# Editing a minibinder against ribosome-binding factor A

The target is ribosome-binding factor A from Leptospira.

Target sequence: MNPIRKKKLEAEIIRILATAILEGKVKDPRIFLPSFHRIEITDDLKKATVYFTALCNNNERKKLMAGLTSSAGFLTSLVGKQLHLHTNPRFTFAWDNNYIKSLEVIRLIDESKPKTLFEETHPDASEEFAEEDESLDPEEK

Starting binder sequence: DGIFEYLEKMKEEFRARSVKAMYFYTGKHLEALERFIEDEGYPEEAREAARNLYSIEYEMYEIMGEVLARQAAAQ

All structures and binding effects described here are computed predictions, not measurements.

## Round 1: K11->I and E57->T

The binder's K11, in helix 1, rests against target L55, while E57, in helix 3, touches and hydrogen-bonds to target Y99. With K11->I and E57->T, the binder ends up with about the same predicted affinity.

I11 still meets L55, but the shorter T57 hardly reaches Y99. The hydrogen bond may be dispensable, though one edit could mask the other. The starting design remains the parent sequence, the one on which edits are made.

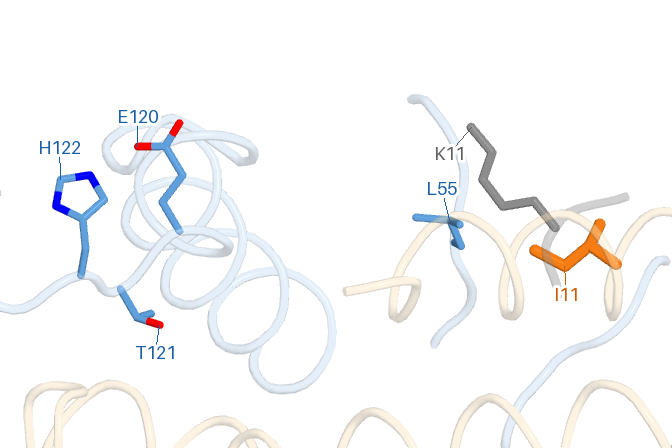
K11->I, with the old side chain in gray, the new one in orange, and target L55, E120, T121 and H122 in blue. These views use one predicted model apiece and draw its polar contacts as dashes; the text follows the consensus of the predictions, so the two can differ.

## Round 2: F4->S

In binder helix 1, F4 lies against target I106 and R107. Introducing F4->S leaves predicted affinity essentially unchanged.

Serine hydrogen-bonds to R107, which may offset the loss of the ring's packing. The parent sequence keeps F4.

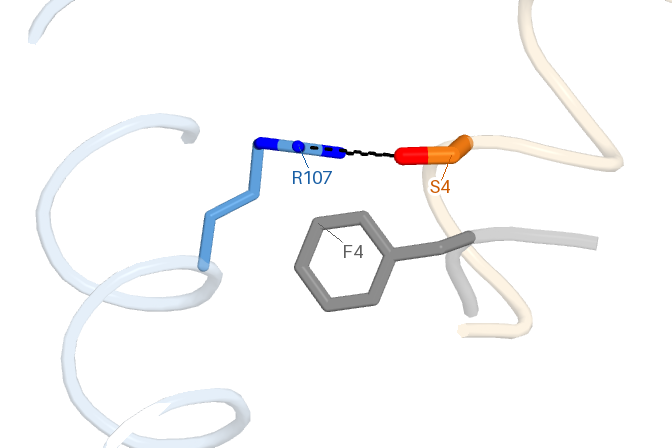
F4->S beside target R107, with the old binder overlaid on the new pose.

## Round 3: D1->S and L53->V

The binder's N-terminal D1 has no stable target contact, while L53, in helix 3, sits among target Y99, S102, L103 and I106. The predicted change in binding for D1->S with L53->V is a large increase.

S1 hydrogen-bonds to target D110, and V53 keeps leucine's neighbors. Removing a negative charge near D110 may ease repulsion, and valine may fit more comfortably against the target helix, but neither edit is tested alone. Both enter the parent sequence.

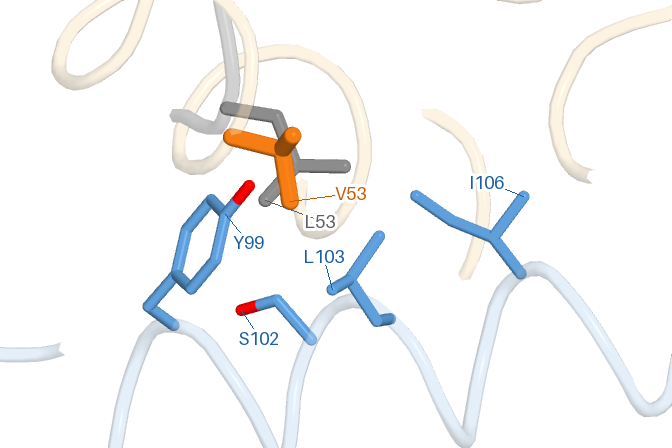
L53->V among target Y99, S102, L103 and I106.

## Round 4: E59->I

E59, in binder helix 3, only grazes target F36 and H37. E59->I is expected to improve binding.

Isoleucine settles against H37. A nonpolar side chain probably covers this target strand better than a carboxylate, which is costly to pull away from water. The edit is carried forward.

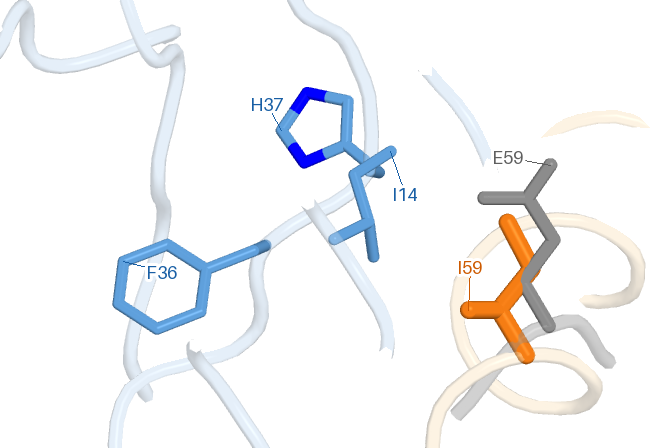
E59->I with target I14, F36 and H37.

## Round 5: E13->A

E13, in binder helix 1, makes no lasting contact with the target. Set against the parent sequence, the E13->A variant is predicted to bind tighter.

Alanine has no target partner either, although the neighboring binder F14 gains contact with target F32. Any benefit is probably indirect, perhaps through alanine's preference for helices. A13 joins the parent sequence.

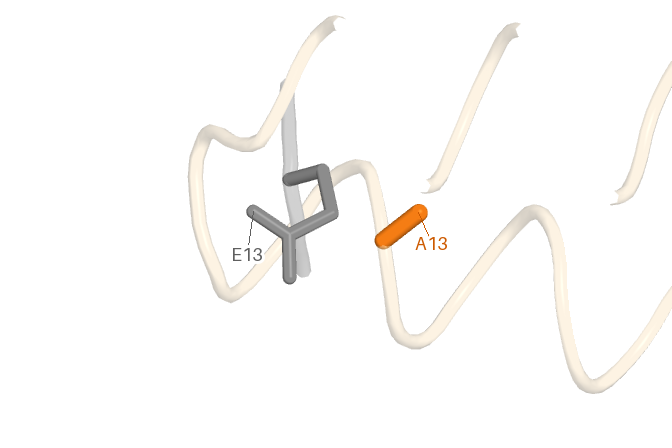
E13->A, with no target residue close enough to draw.

## Round 6: M60->Q

The binder's M60, in helix 3, touches target A18 and S35. Given M60->Q, binding is expected to be unaltered.

Glutamine keeps S35, loses A18 and hydrogen-bonds to the backbone of target P34, apparently an even trade of packing for a polar contact. The parent sequence retains M60.

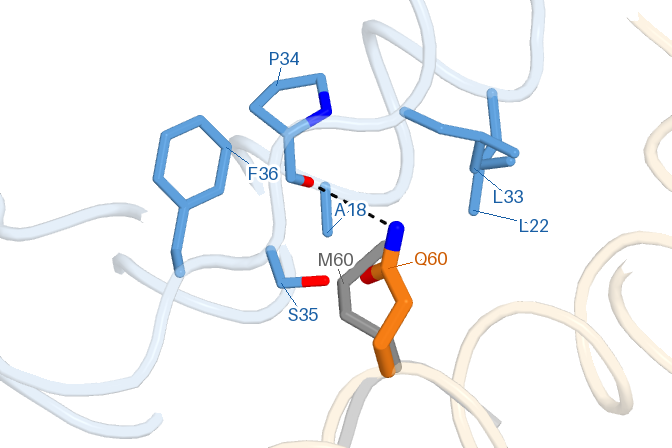
M60->Q with target A18, P34, S35 and nearby residues.

## Round 7: I63->H and V67->H

Further along binder helix 3, I63 contacts target R15 and A18, and V67 contacts target T19, L22 and E23. With I63->H and V67->H, modelled binding ends up about where it was.

H63 keeps the same partners. H67 gives up T19 but hydrogen-bonds to the backbone of L22. Histidine rings seem able to supply comparable packing here. Neither edit is kept.

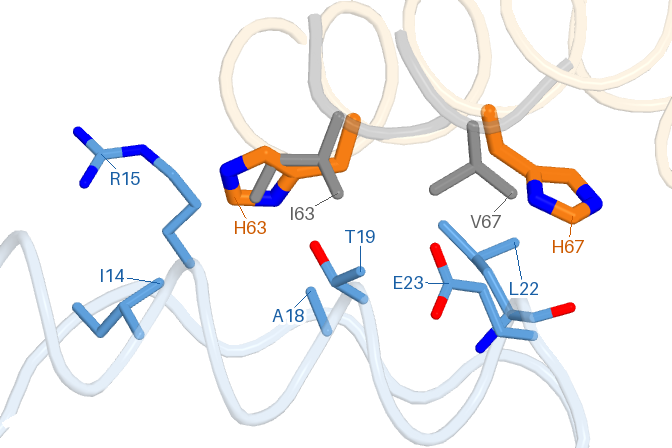
I63->H and V67->H facing target I14, R15, A18, T19, L22 and E23.

## Round 8: E12->K

E12, in binder helix 1, has no consistent target partner. Introducing E12->K leaves computed affinity much the same.

Lysine finds no partner either, which may be why reversing the charge matters so little. E12 stays.

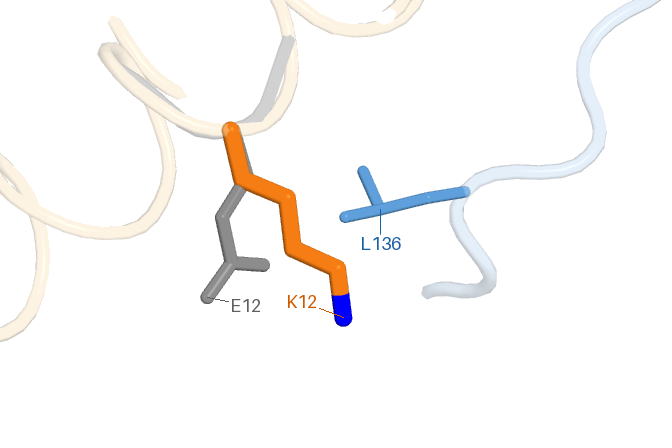
E12->K near target L136, with the old binder overlaid on the new pose.

## Round 9: V19->I

V19, in binder helix 2, leans on target L22 and F32. For V19->I, the prediction is no appreciable change in binding.

Isoleucine touches the same residues, so this hydrophobic patch appears to accept an extra carbon without rewarding it. The parent sequence is unchanged.

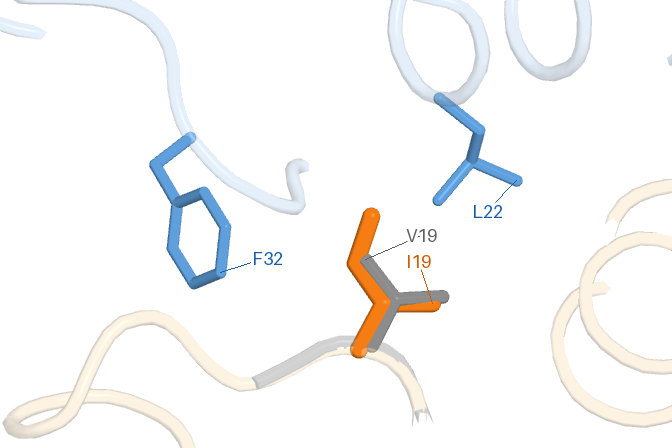
V19->I against target L22 and F32.

## Round 10: Y42->W

Y42, in the loop before binder helix 3, rests on target I109 and K113. Y42->W is expected to leave binding as is.

Tryptophan holds on to I109 and exchanges K113 for target D110. Either aromatic ring seems adequate to cover I109, and Y42 remains.

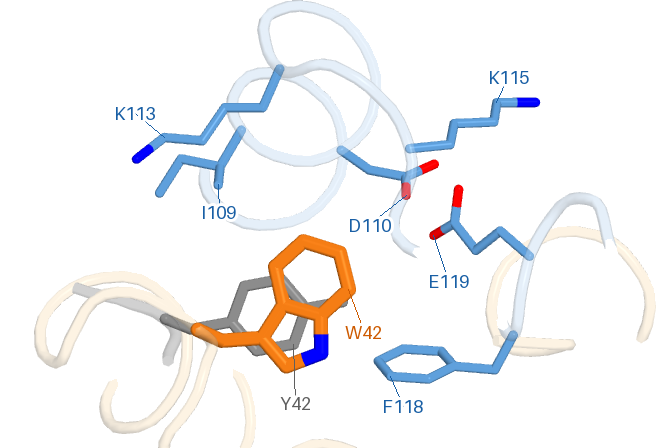
Y42->W with target I109, D110, K113 and nearby residues.

## Round 11: R15->H

The binder's R15, in helix 1, forms a salt bridge with target E60 in the starting design but has no stable contact in the current parent sequence. So how does the R15->H variant compare? The two are predicted to bind about equally.

H15 hydrogen-bonds to E60, but such a bond may gain little over bonding to water. The edit is set aside.

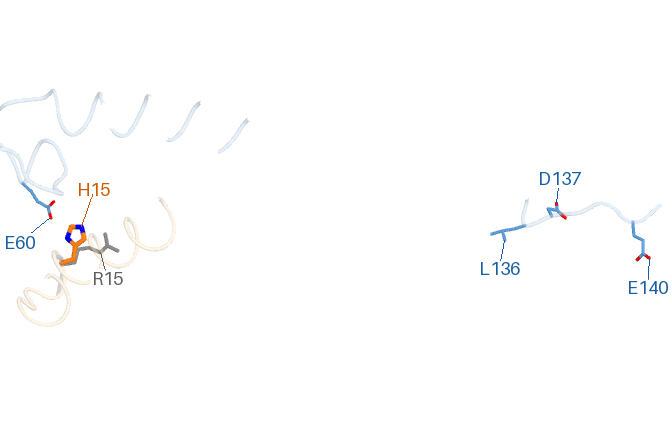
Binder R15->H with target E60, L136, D137 and E140.

## Round 12: F4->W and R15->Y

Binder F4 now touches target L103, I106, R107 and D110, while binder R15 remains unpartnered. Given F4->W and R15->Y, predicted binding is essentially unaltered.

W4 retains most of the packing and hydrogen-bonds to D110. Y15 lies against target E60 and bonds to the backbone of target N57. Meanwhile, binder S1 loses its bond to D110 and binder Y42 leaves target I109, so gains and losses may cancel. Neither edit is adopted.

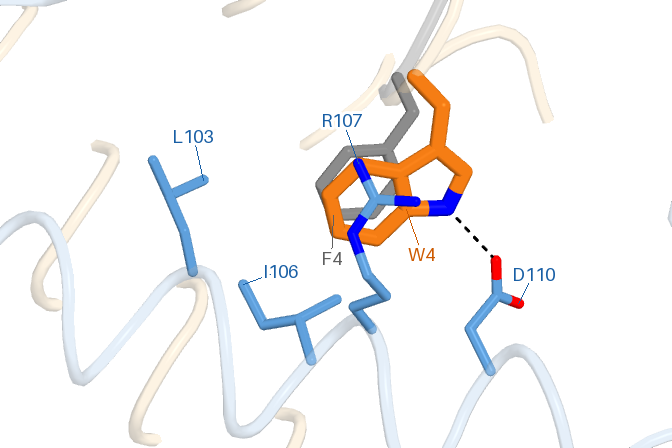
F4->W among target L103, I106, R107 and D110.

## Round 13: R70->Q

Near the end of binder helix 3, R70 forms a salt bridge with target E23. With R70->Q, the binder is predicted to end up binding about as well as before.

Glutamine only brushes E23, suggesting that this peripheral charge pair contributes little. The parent sequence keeps R70.

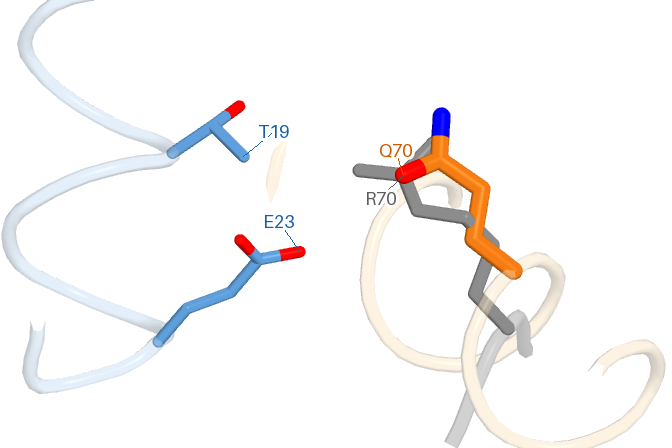
R70->Q beside target T19 and E23.

## Round 14: E12->Y

This round returns to binder E12, which lacks a lasting target contact. Introducing E12->Y makes no real difference to predicted affinity.

Like lysine, tyrosine fails to engage the target, consistent with a position outside the interface. The edit is dropped.

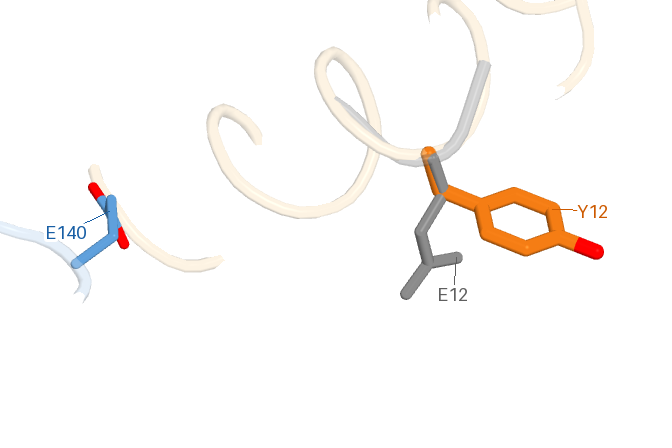
E12->Y near target E140.

## Round 15: E8->G and A46->I

Binder E8, in helix 1, has no regular target partner, and A46, in helix 3, touches target I109. The computed change in binding for E8->G with A46->I is a decrease.

G8 gains no contact. I46 reaches target V105 as well as I109, but binder P43 loses touch with I109. The added bulk may displace the loop, or glycine may loosen helix 1; the pair cannot separate these explanations. Both edits are discarded.

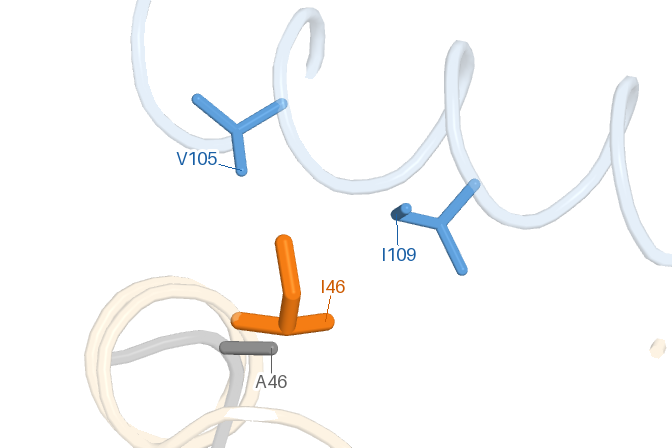
A46->I against target V105 and I109.

## Round 16: R15->V and F36->V

Binder R15 has no stable contact, while binder F36, in helix 2, presses against target I106. Together, R15->V and F36->V are expected to weaken binding greatly.

Neither valine engages the target. Since other replacements at binder position 15 are tolerated, suspicion falls on losing the F36 ring, which covers I106 and may also brace the binder's core. That remains an inference, as neither edit is isolated. The parent sequence stands.

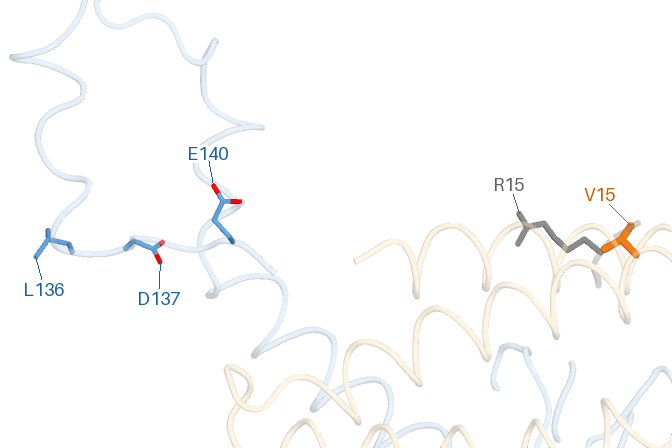
Binder R15->V with target L136, D137 and E140.

## Round 17: I56->P

I56, within binder helix 3, contacts target H37 and Y99. Compared with the parent sequence, the I56->P variant is predicted to bind more weakly.

Proline touches the same residues, but binder N52, a turn away, loses its hydrogen bond to target S102. Proline lacks the backbone NH that a helix relies on, so local distortion is a likely cause. I56 is retained.

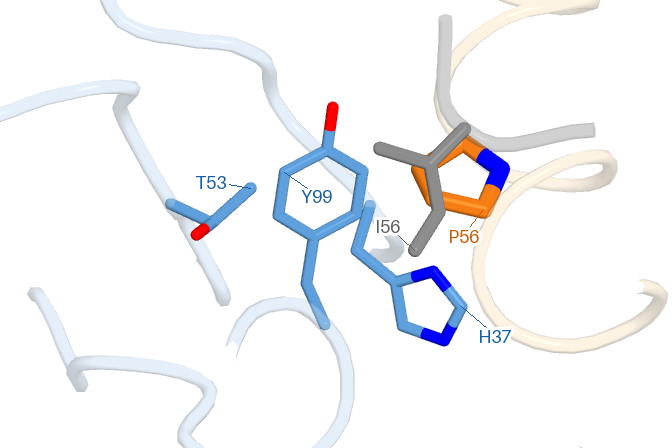
I56->P with target H37, T53 and Y99.

## Round 18: F14->Q and S18->D

F14, in binder helix 1, nestles among target F32, L33, L55 and C56, while S18, in the following loop, just skims F32. Given F14->Q and S18->D, binding is expected to stay about the same.

Q14 loses C56 but keeps the other partners and hydrogen-bonds to the backbone of L55, perhaps compensating for the missing ring. D18 scarcely reaches L33. Neither edit is carried forward.

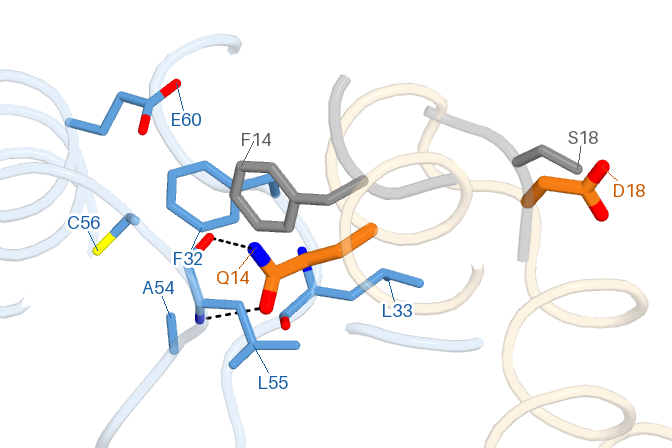
F14->Q and S18->D with target F32, L33, A54, L55, C56 and E60.

## What this target wants from a binder

The best-ranked design carries D1->S, E13->A, L53->V and E59->I. It is predicted to bind far better than the start, with a confidently modelled interface.

Final binder sequence: SGIFEYLEKMKEAFRARSVKAMYFYTGKHLEALERFIEDEGYPEEAREAARNVYSIEYIMYEIMGEVLARQAAAQ

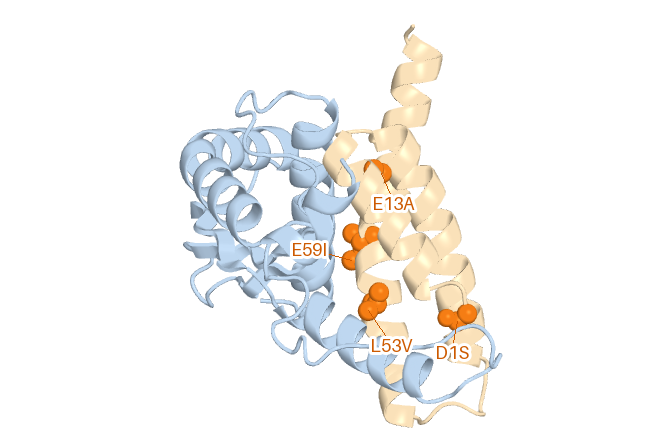
The final complex, with the target in pale blue, the binder in pale orange and side chains that differ from the start as orange spheres.

The predictions favor an intact helix 3 with a mostly nonpolar face. Small binder residues A46, A49, A50 and V53 fit along the target helix spanning Y99 to I109, binder I56 and I59 cover target H37, and binder M60, I63, M64 and V67 extend toward target A18 and L22. Binder N52 and E57 add hydrogen bonds to target S102 and Y99, respectively.

Elsewhere, binder L7, M10, F14, V19 and M22 cover the hydrophobic surface around target F32, L33 and L55. The favored design keeps aromatic rings at binder positions 36 and 42, against target I106 and I109. It also has alanine at 13, and serine at 1 near target D110, though serine's benefit is seen only together with V53.

Binder positions 4, 14, 60, 63 and 67 tolerate the polar replacements tried, but new hydrogen bonds there or at 15 bring no predicted gain. The predictions argue against proline within helix 3 and, less certainly because the edits come in pairs, against glycine at 8, extra bulk at 46 and shrinking the binder's F36.